# Editing a minibinder against a DUF86 domain-containing protein

The target was a DUF86 domain-containing protein from Euryarchaeota.

Target sequence: MDHAEILAGRGDLLPVYGRIVQALERFEEFPFLLESVYREAQELGEEDLDRLRFGLVRLQVYADIHRYENMEAAQQMKYIASVLERVIFGRLLLEGEEVSSGQQRC

Starting binder sequence: SEFYKKLPKKDRIILIKMYIKKAKRFDSSEKGWKSFYDFAKDEFDLSDFTDEDIEELKKEFLSNN

Modelled complex:
């Protein structure tokens, strides 16, 4: 199963999904590609961010369900999911959530 | 996603709860639930879910677990 297809779900692939997969496959050669993905994700509208978030959820569940059938593929999916999780939380942290969470203010 | 829609209701509930566990990490508020529910209506077959079933899922989403 193509990781980009899992992330996209019903077919509309956000370009950021493709770039995340490429960055993960080539991160040793092009470590700055991940920074570019983070920057691009910062500019996503709320609807696109939701699609990325739920694509991540889908990927994580898919990896959990199918890990016994192909452990290597499931590990790759979990790695991609961990990067996506950092992208999404990085977006939230830049909006000041990290400071608020660390100080426990409300 | 077609694979998930063919599962018996009991198995779909289990799968949805797995999704809830992942999704609520990002936003466990009422707004987060609304976003998740809109996603779930498209991702799963909920046509045979009662209001009680949906309320139970909402409770799981909003819980501190």
């Amino acid at each position: 199963m193509d990781h980009a297809e899992i992330l996209a779900g019903r077919g509309d692939l956000l370009p950021v999904y493709g770039r995340i997969v490429q960055a993960l496959e080539r991160f040793e050669e092009f470590p700055f590609l991940l920074e570019s993905v983070y920057r691009e994700a910062q500019e996503l509208g709320e609807e696109d961010l939701d699609r990325l978030r739920f694509g991540l959820v889908r990927l994580q569940v898919y990896a959990d369900i199918h890990r016994y059938e192909n452990m290597e593929a499931a590990q790759q999916m979990k790695y991609i999911a961990s990067v996506l999780e950092r992208v999404i939380f990085g977006r939230l942290l830049l909006e000041g959530e990290e400071v608020s969470s660390g100080q426990q203010r409300c | 996603s077609e694979f998930y829609k063919k599962l018996p209701k009991k198995d779909r509930i289990i799968l949805i709860k797995m999704y809830i566990k992942k999704a609520k990490r990002f936003d466990s508020s009422e707004k987060g639930w609304k976003s998740f529910y809109d996603f779930a209506k498209d991702e799963f077959d909920l046509s045979d879910f009662t209001d009680e079933d949906i309320e139970e899922l909402k409770k799981e989403f909003l819980s501190n677990n």

All structures and binding outcomes described here were predicted by computation, and none was measured in an experiment.

## 1. R25N

R25N, in the binder's second helix, gave much lower predicted affinity than the starting sequence, which remained the baseline, meaning the best design so far. Arg25 had formed a salt bridge with target Glu85, and with asparagine no reliable bound arrangement emerged. The short, neutral amide probably lacked the reach and charge to stand in for arginine.

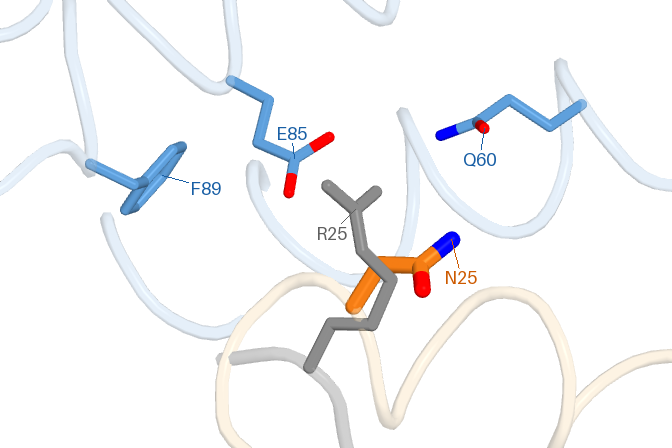
R25N near target Gln60, Glu85 and Phe89, with the old side chain in gray, the new one in orange and target residues in blue. Only one of the repeated predictions is pictured each time, with dashes for its possible hydrogen bonds; only those that persist from model to model count as bonds in the text.

## 2. K22L and F26I

Pairing K22L with F26I in helix 2 lowered predicted affinity sharply. Binder Lys22 had lain against target Val57 and Gln60 and paired with Asp64, while binder Phe26 had nestled among target Arg53, Leu56, Glu85 and Phe89. The edited binder could not be placed with confidence. Losing the charge, the ring or both could have been responsible.

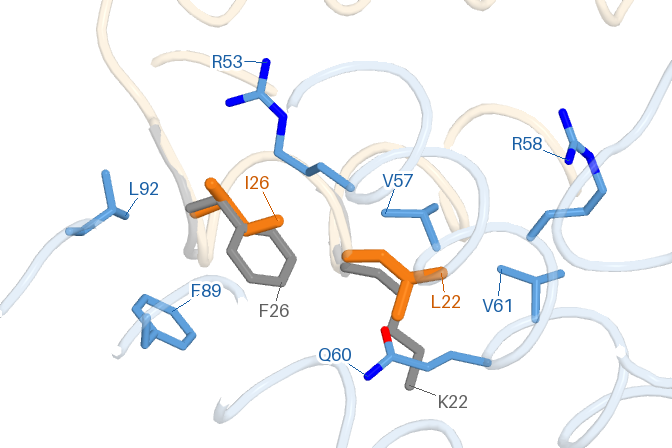
K22L and F26I overlaid on the earlier pose, with target residues including Arg53, Val57, Gln60 and Phe89.

## 3. A23F and D42V

With A23F in helix 2 and D42V in helix 3, predicted affinity was far lower. Binder Ala23 had only grazed target Phe54 and Val57, and binder Asp42 had just reached target Arg10. The new complex was too uncertain to interpret. A bulky ring may have crowded the interface, or valine may have removed a useful attraction to arginine.

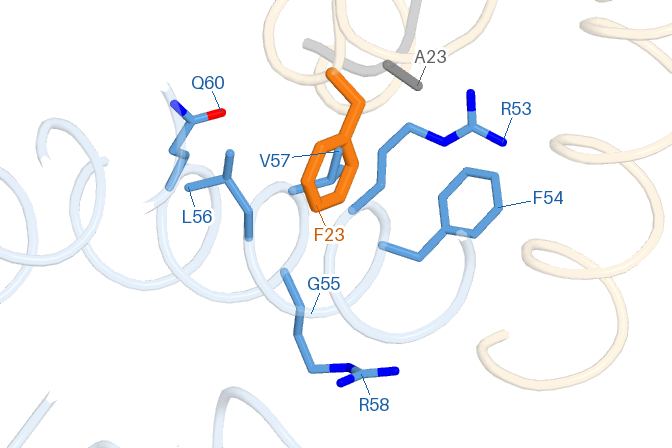
A23F overlaid on the earlier pose, with target Phe54, Val57 and their neighbors.

## 4. F26G

F26G left predicted affinity far below the baseline. It deleted the ring that had touched target Arg53, Leu56, Glu85 and Phe89, and no dependable pose remained. Glycine offers no side chain to cover such a patch and also tends to loosen helices, so both packing and shape may have suffered.

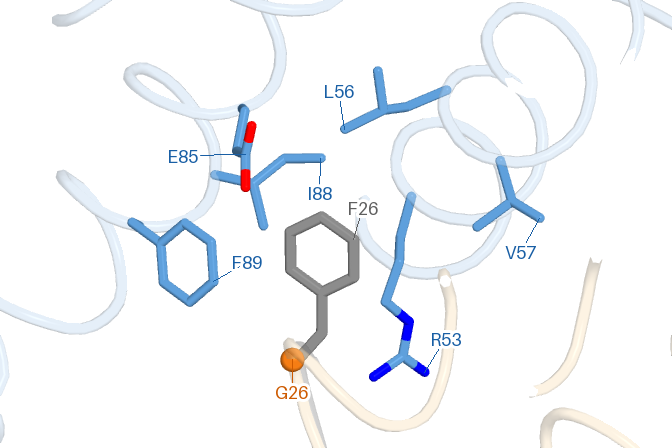
F26G superimposed on the earlier pose, with target residues including Arg53, Leu56, Glu85 and Phe89.

## 5. E43R

Predicted affinity fell steeply with E43R, in helix 3. Binder Glu43 had made a salt bridge with target Arg58, and after the edit the binder's placement was uncertain. Reversing the charge plausibly turned an attraction into a repulsion.

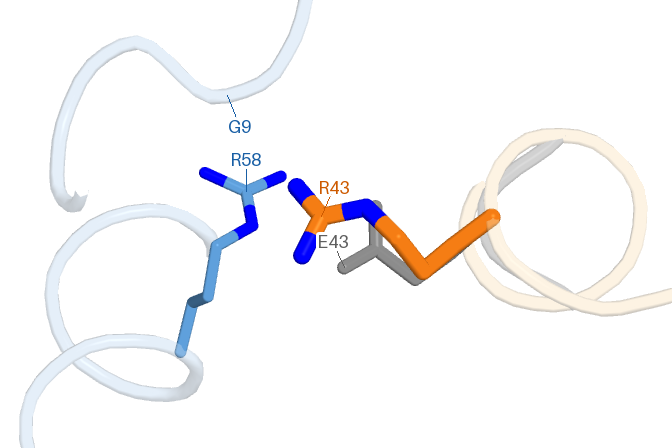
E43R overlaid on the earlier pose, with target Gly9 and Arg58.

## 6. S35F

S35F, also in helix 3, produced much lower predicted affinity. The binder's small Ser35 had rested against target Phe54, whereas the phenylalanine version found no convincing fit. Aromatic rings can pack well together, but this spot probably had too little room for another.

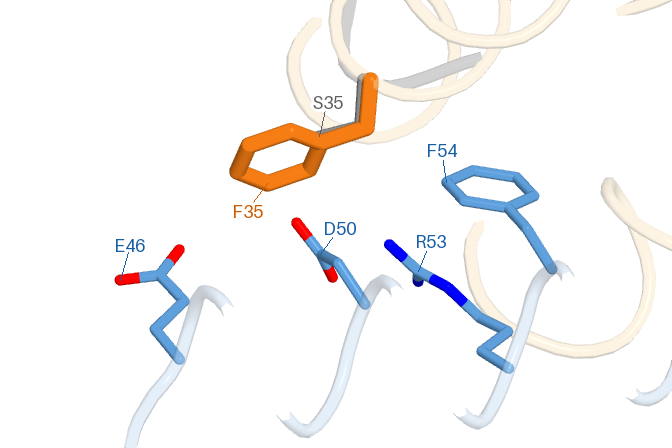
S35F superimposed on the earlier pose, with target Glu46, Asp50, Arg53 and Phe54.

## 7. F36Y

F36Y added one hydroxyl group to helix 3, and predicted affinity was far lower. Binder Phe36 had packed against target Phe54; tyrosine yielded no trustworthy complex. A buried hydroxyl needs both space and a hydrogen-bond partner, and it may have lacked either here.

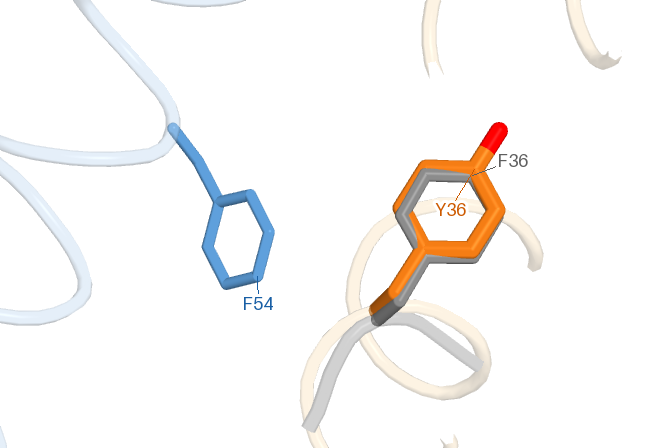
F36Y overlaid on the earlier pose, with target Phe54.

## 8. E43L

The design carrying E43L had much lower predicted affinity than the baseline. Leucine could not reproduce the salt bridge from binder Glu43 to target Arg58, and the binding mode was unresolved. Because leucine is neutral, the result suggested that avoiding repulsion was not enough at this position.

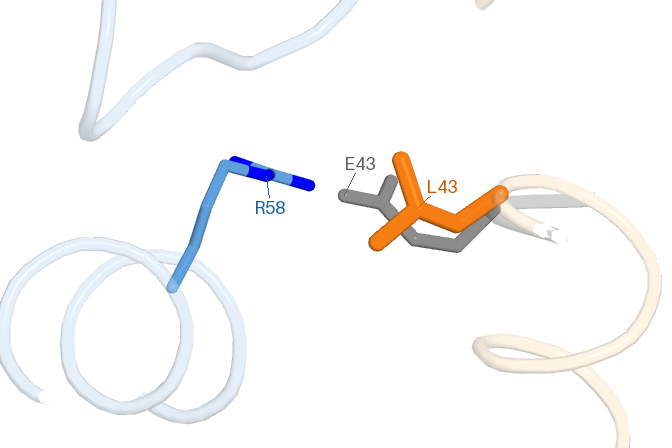
E43L superimposed on the earlier pose, with target Arg58.

## 9. K31G

A large drop in predicted affinity followed K31G, in helix 3. Binder Lys31 had formed a salt bridge with target Glu46, and the glycine version had no well-defined position on the target. The cause could have been the missing charge, but a more flexible helix was also plausible.

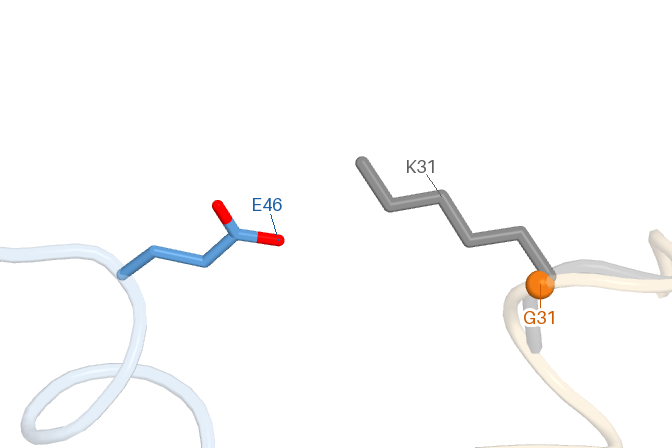
K31G overlaid on the earlier pose, with target Glu46.

## 10. Y19S and E43R

Together, Y19S in helix 2 and E43R in helix 3 made predicted affinity far lower. Binder Tyr19 had covered target Val57, Arg58 and Val61, and binder Glu43 had paired with that same arginine. No credible pose survived. Serine would cover less surface, but E43R had already been very damaging alone, so the cost of Y19S remained unknown.

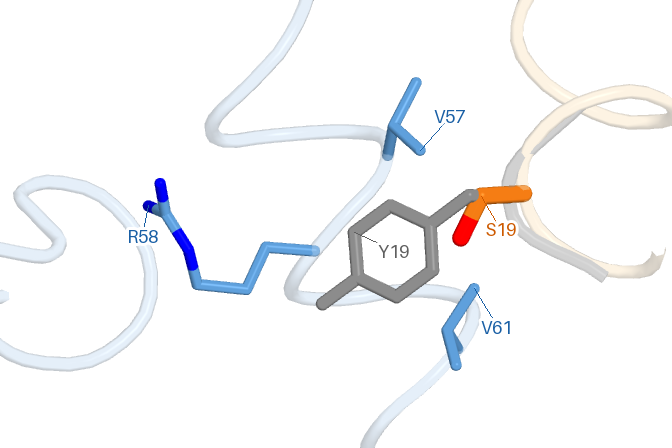
Y19S superimposed on the earlier pose, with target Val57, Arg58 and Val61.

## 11. E43S

E43S lowered predicted affinity greatly, leaving the starting sequence as the baseline. Without the glutamate that had paired with target Arg58, the complex was again uncertain. Positive, hydrophobic and small polar replacements had now fared alike, which pointed to the negative charge as the likely requirement.

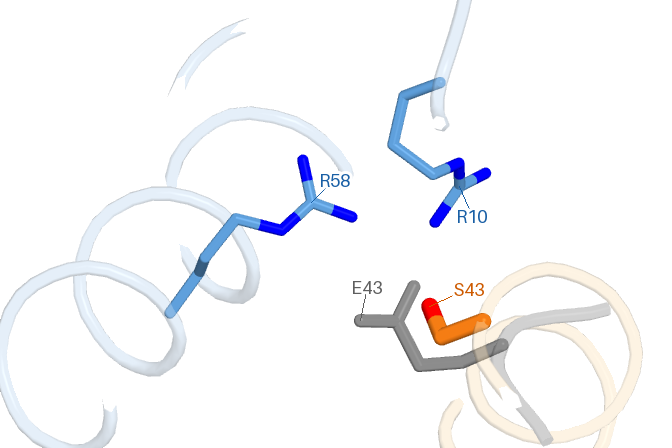
E43S with target Arg10 and Arg58.

## 12. K22Y

K22Y, in helix 2, gave higher predicted affinity and became the baseline. Binder Lys22 had touched target Val57 and Gln60 and formed a salt bridge with Asp64. Tyrosine kept the packing, extended it to target Val61 and Asp64, and hydrogen-bonded to Asp64 and Lys78. Its broad ring and polar tip seemed suited to this boundary between hydrophobic and charged surface.

Elsewhere, binder Lys21 took over the salt bridge to target Asp64. The bridges from binder Arg25 and Lys31 to target Glu85 and Glu46, respectively, disappeared, so neither appeared indispensable in this setting.

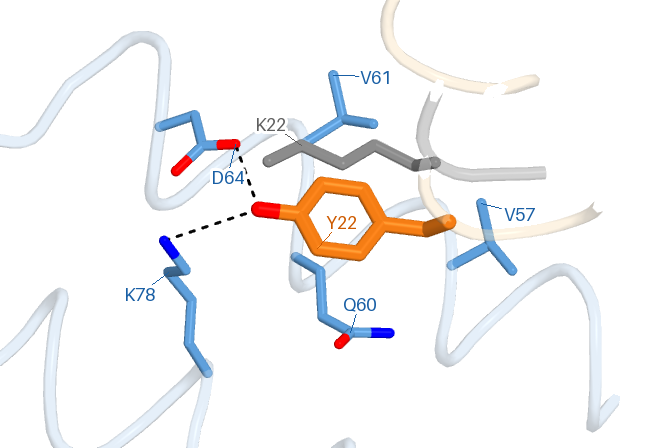
K22Y with target Val57, Gln60, Val61, Asp64 and Lys78.

## 13. M18V

Adding M18V to helix 2 of the new baseline made predicted affinity much lower. Binder Met18 had reached target Val61 and Ile65, but valine reached only Val61. The return of the salt bridge between binder Arg25 and target Glu85 did not compensate. Valine is shorter and branches near the backbone, so it may have packed less snugly or supported the helix less well.

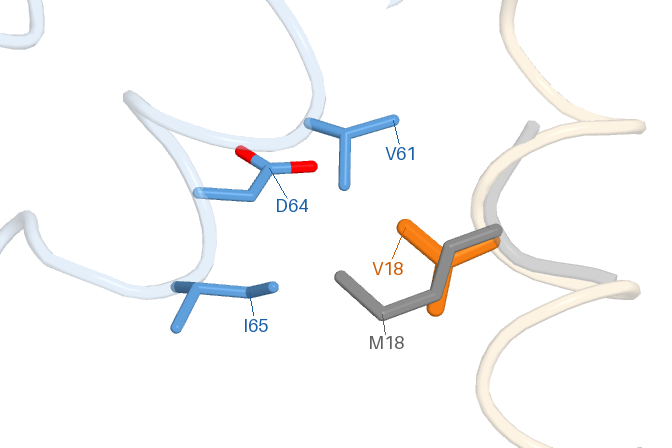
M18V with target Val61, Asp64 and Ile65.

## 14. D38K

Predicted affinity rose with D38K, in helix 3, and this edit joined K22Y in the baseline. Neither aspartate nor lysine made a lasting contact with the target, so the contacts did not explain the gain. Longer-range electrostatics or an effect within the binder was possible.

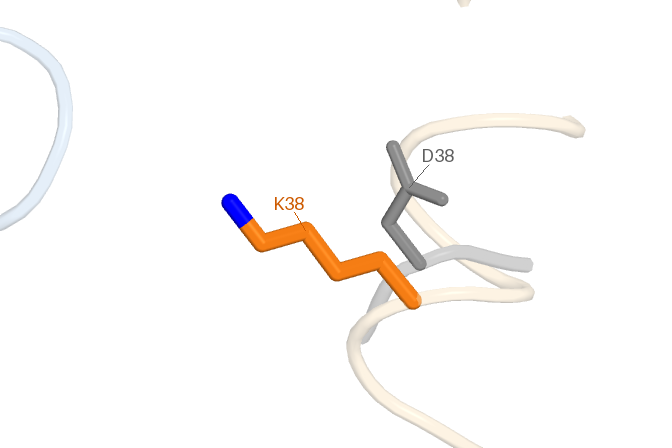
D38K, with no target residue near enough to be drawn.

## 15. G32R

G32R, in helix 3, resulted in far lower predicted affinity, and the baseline stayed as it was. Binder Gly32 had made no persistent target contact, whereas arginine came close to the positively charged target Arg53. Binder Ala23 also gained a backbone hydrogen bond to Arg53. Repulsion between the arginines, with no salt bridge to offset it, may have outweighed that bond.

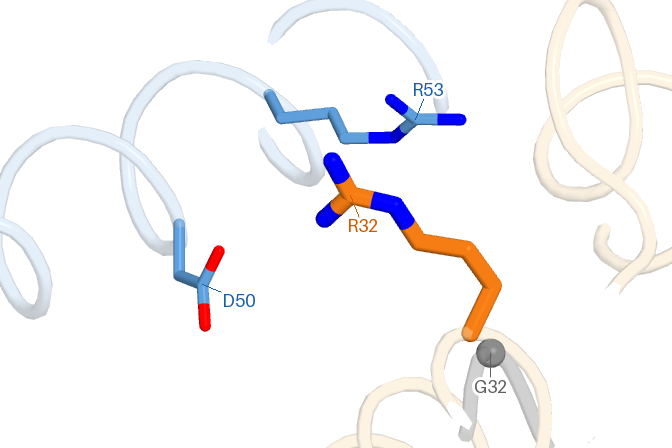
G32R with target Asp50 and Arg53.

## 16. R25W

With R25W, predicted affinity was much lower. In the baseline, binder Arg25 had only brushed target Gln60. Tryptophan pressed against that residue, but the binder shifted and its Asp42 lost a salt bridge to target Arg10. As with asparagine, removing the long, flexible, positive side chain seemed to unsettle the wider interface.

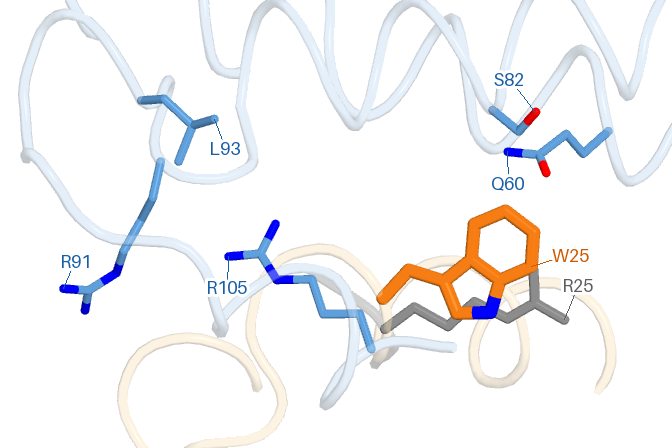
R25W with target residues including Gln60, Ser82 and Arg91.

## 17. Y22L

Y22L sent predicted affinity far below the baseline. Binder Tyr22 had contacted target Val57, Gln60 and Val61 and hydrogen-bonded to Asp64 and Lys78. With leucine the binder moved, bringing position 22 against target Val21 and Leu24. Binder Met18 left target Val61 and Ile65, and binder Lys5 moved away from the like-charged target Arg10. Tyrosine's ring and hydroxyl had probably helped hold the helix in register.

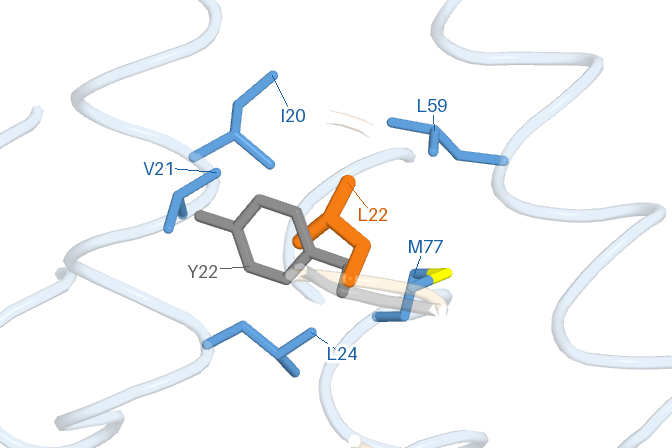
Y22L with the old binder overlaid on the new pose, near target residues including Val21 and Leu24.

## 18. Y22L and F26T

Combining Y22L with F26T gave much lower predicted affinity, and neither edit was kept. Besides removing Tyr22, it removed the binder's Phe26 ring, which in this baseline had lain against target Arg53, Val57, Glu85 and Phe89. No reliable complex emerged. Since Y22L alone had caused a large loss, the share due to F26T was unclear.

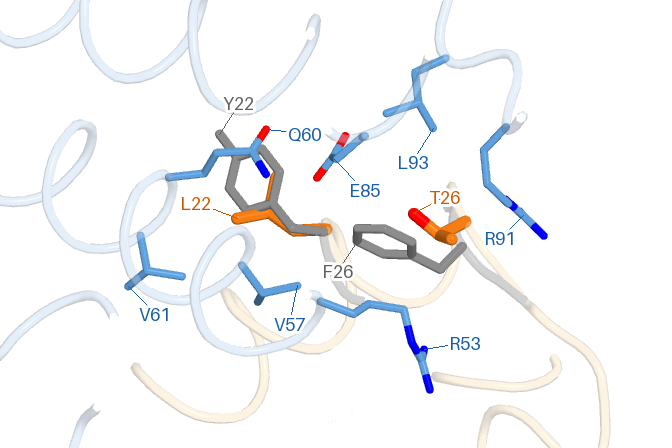
Y22L and F26T overlaid on the earlier pose, with target residues including Arg53, Val57, Gln60, Val61 and Glu85.

## 19. D27G and G32R

D27G, in the loop between helices 2 and 3, came together with G32R; predicted affinity was higher, and both edits were kept. Neither position had held a steady target contact, and Gly27 still made none. Binder Arg32 again lay near the like charge of target Arg53, but now packed against it and formed a salt bridge with target Asp50. Binder Arg25 gained packing against target Glu85, while binder Met18 lost target Ile65, suggesting that this contact alone had not explained M18V.

This design differed from design 15 only by D27G, so the loop edit made the difference when Arg32 was present. Glycine may have freed the loop, or removed a competing negative charge, letting the arginine reach target Asp50. D27G was never tried alone.

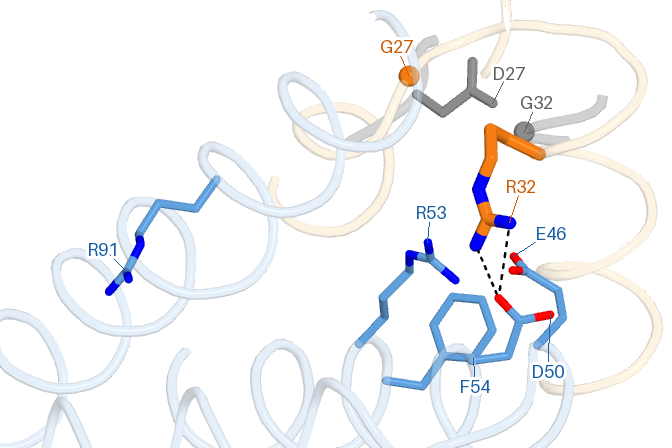
D27G and G32R with target residues including Asp50, Arg53 and Phe54.

## What this target wants from a binder

Design 19 was the best overall. It carried K22Y, D27G, G32R and D38K, with a confidently modelled interface and far higher predicted affinity than the start.

Final binder sequence: SEFYKKLPKKDRIILIKMYIKYAKRFGSSEKRWKSFYKFAKDEFDLSDFTDEDIEELKKEFLSNN

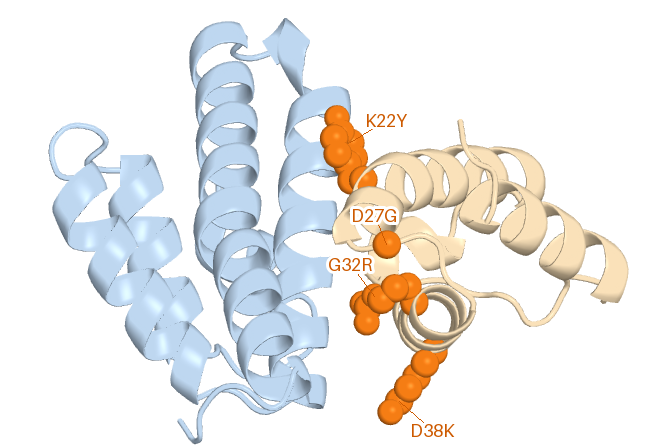
The whole final complex, with the target in pale blue, the binder in pale orange and side chains that differ from the start as orange spheres.

On binder helix 2, the predictions favored large side chains: Met18 against target Val61, Tyr19 across target Val57, Arg58 and Val61, and Phe26 against target Arg53, Glu85 and Phe89. Position 22 did best with tyrosine, which combined packing with hydrogen bonds to target Asp64 and Lys78. Position 25 did best with arginine, which ended up paired with target Glu85.

On binder helix 3, they favored a small Ser35 and a nonpolar Phe36 around target Phe54, alongside binder Phe39, which was never edited. Acidic Glu43 and Asp42 met target Arg58 and Arg10, respectively, with the stronger evidence for Glu43. Binder Arg32 paired with target Asp50 and was favored only in the company of Gly27, while Lys38 helped without a steady contact.

The predictions argued against removing the acid at binder position 43, shrinking Met18 or Phe26, placing leucine at 22 or glycine at 31, and adding bulk or a hydroxyl beside target Phe54. They also disfavored bringing a positive charge near target Arg53 without an acidic partner to balance it.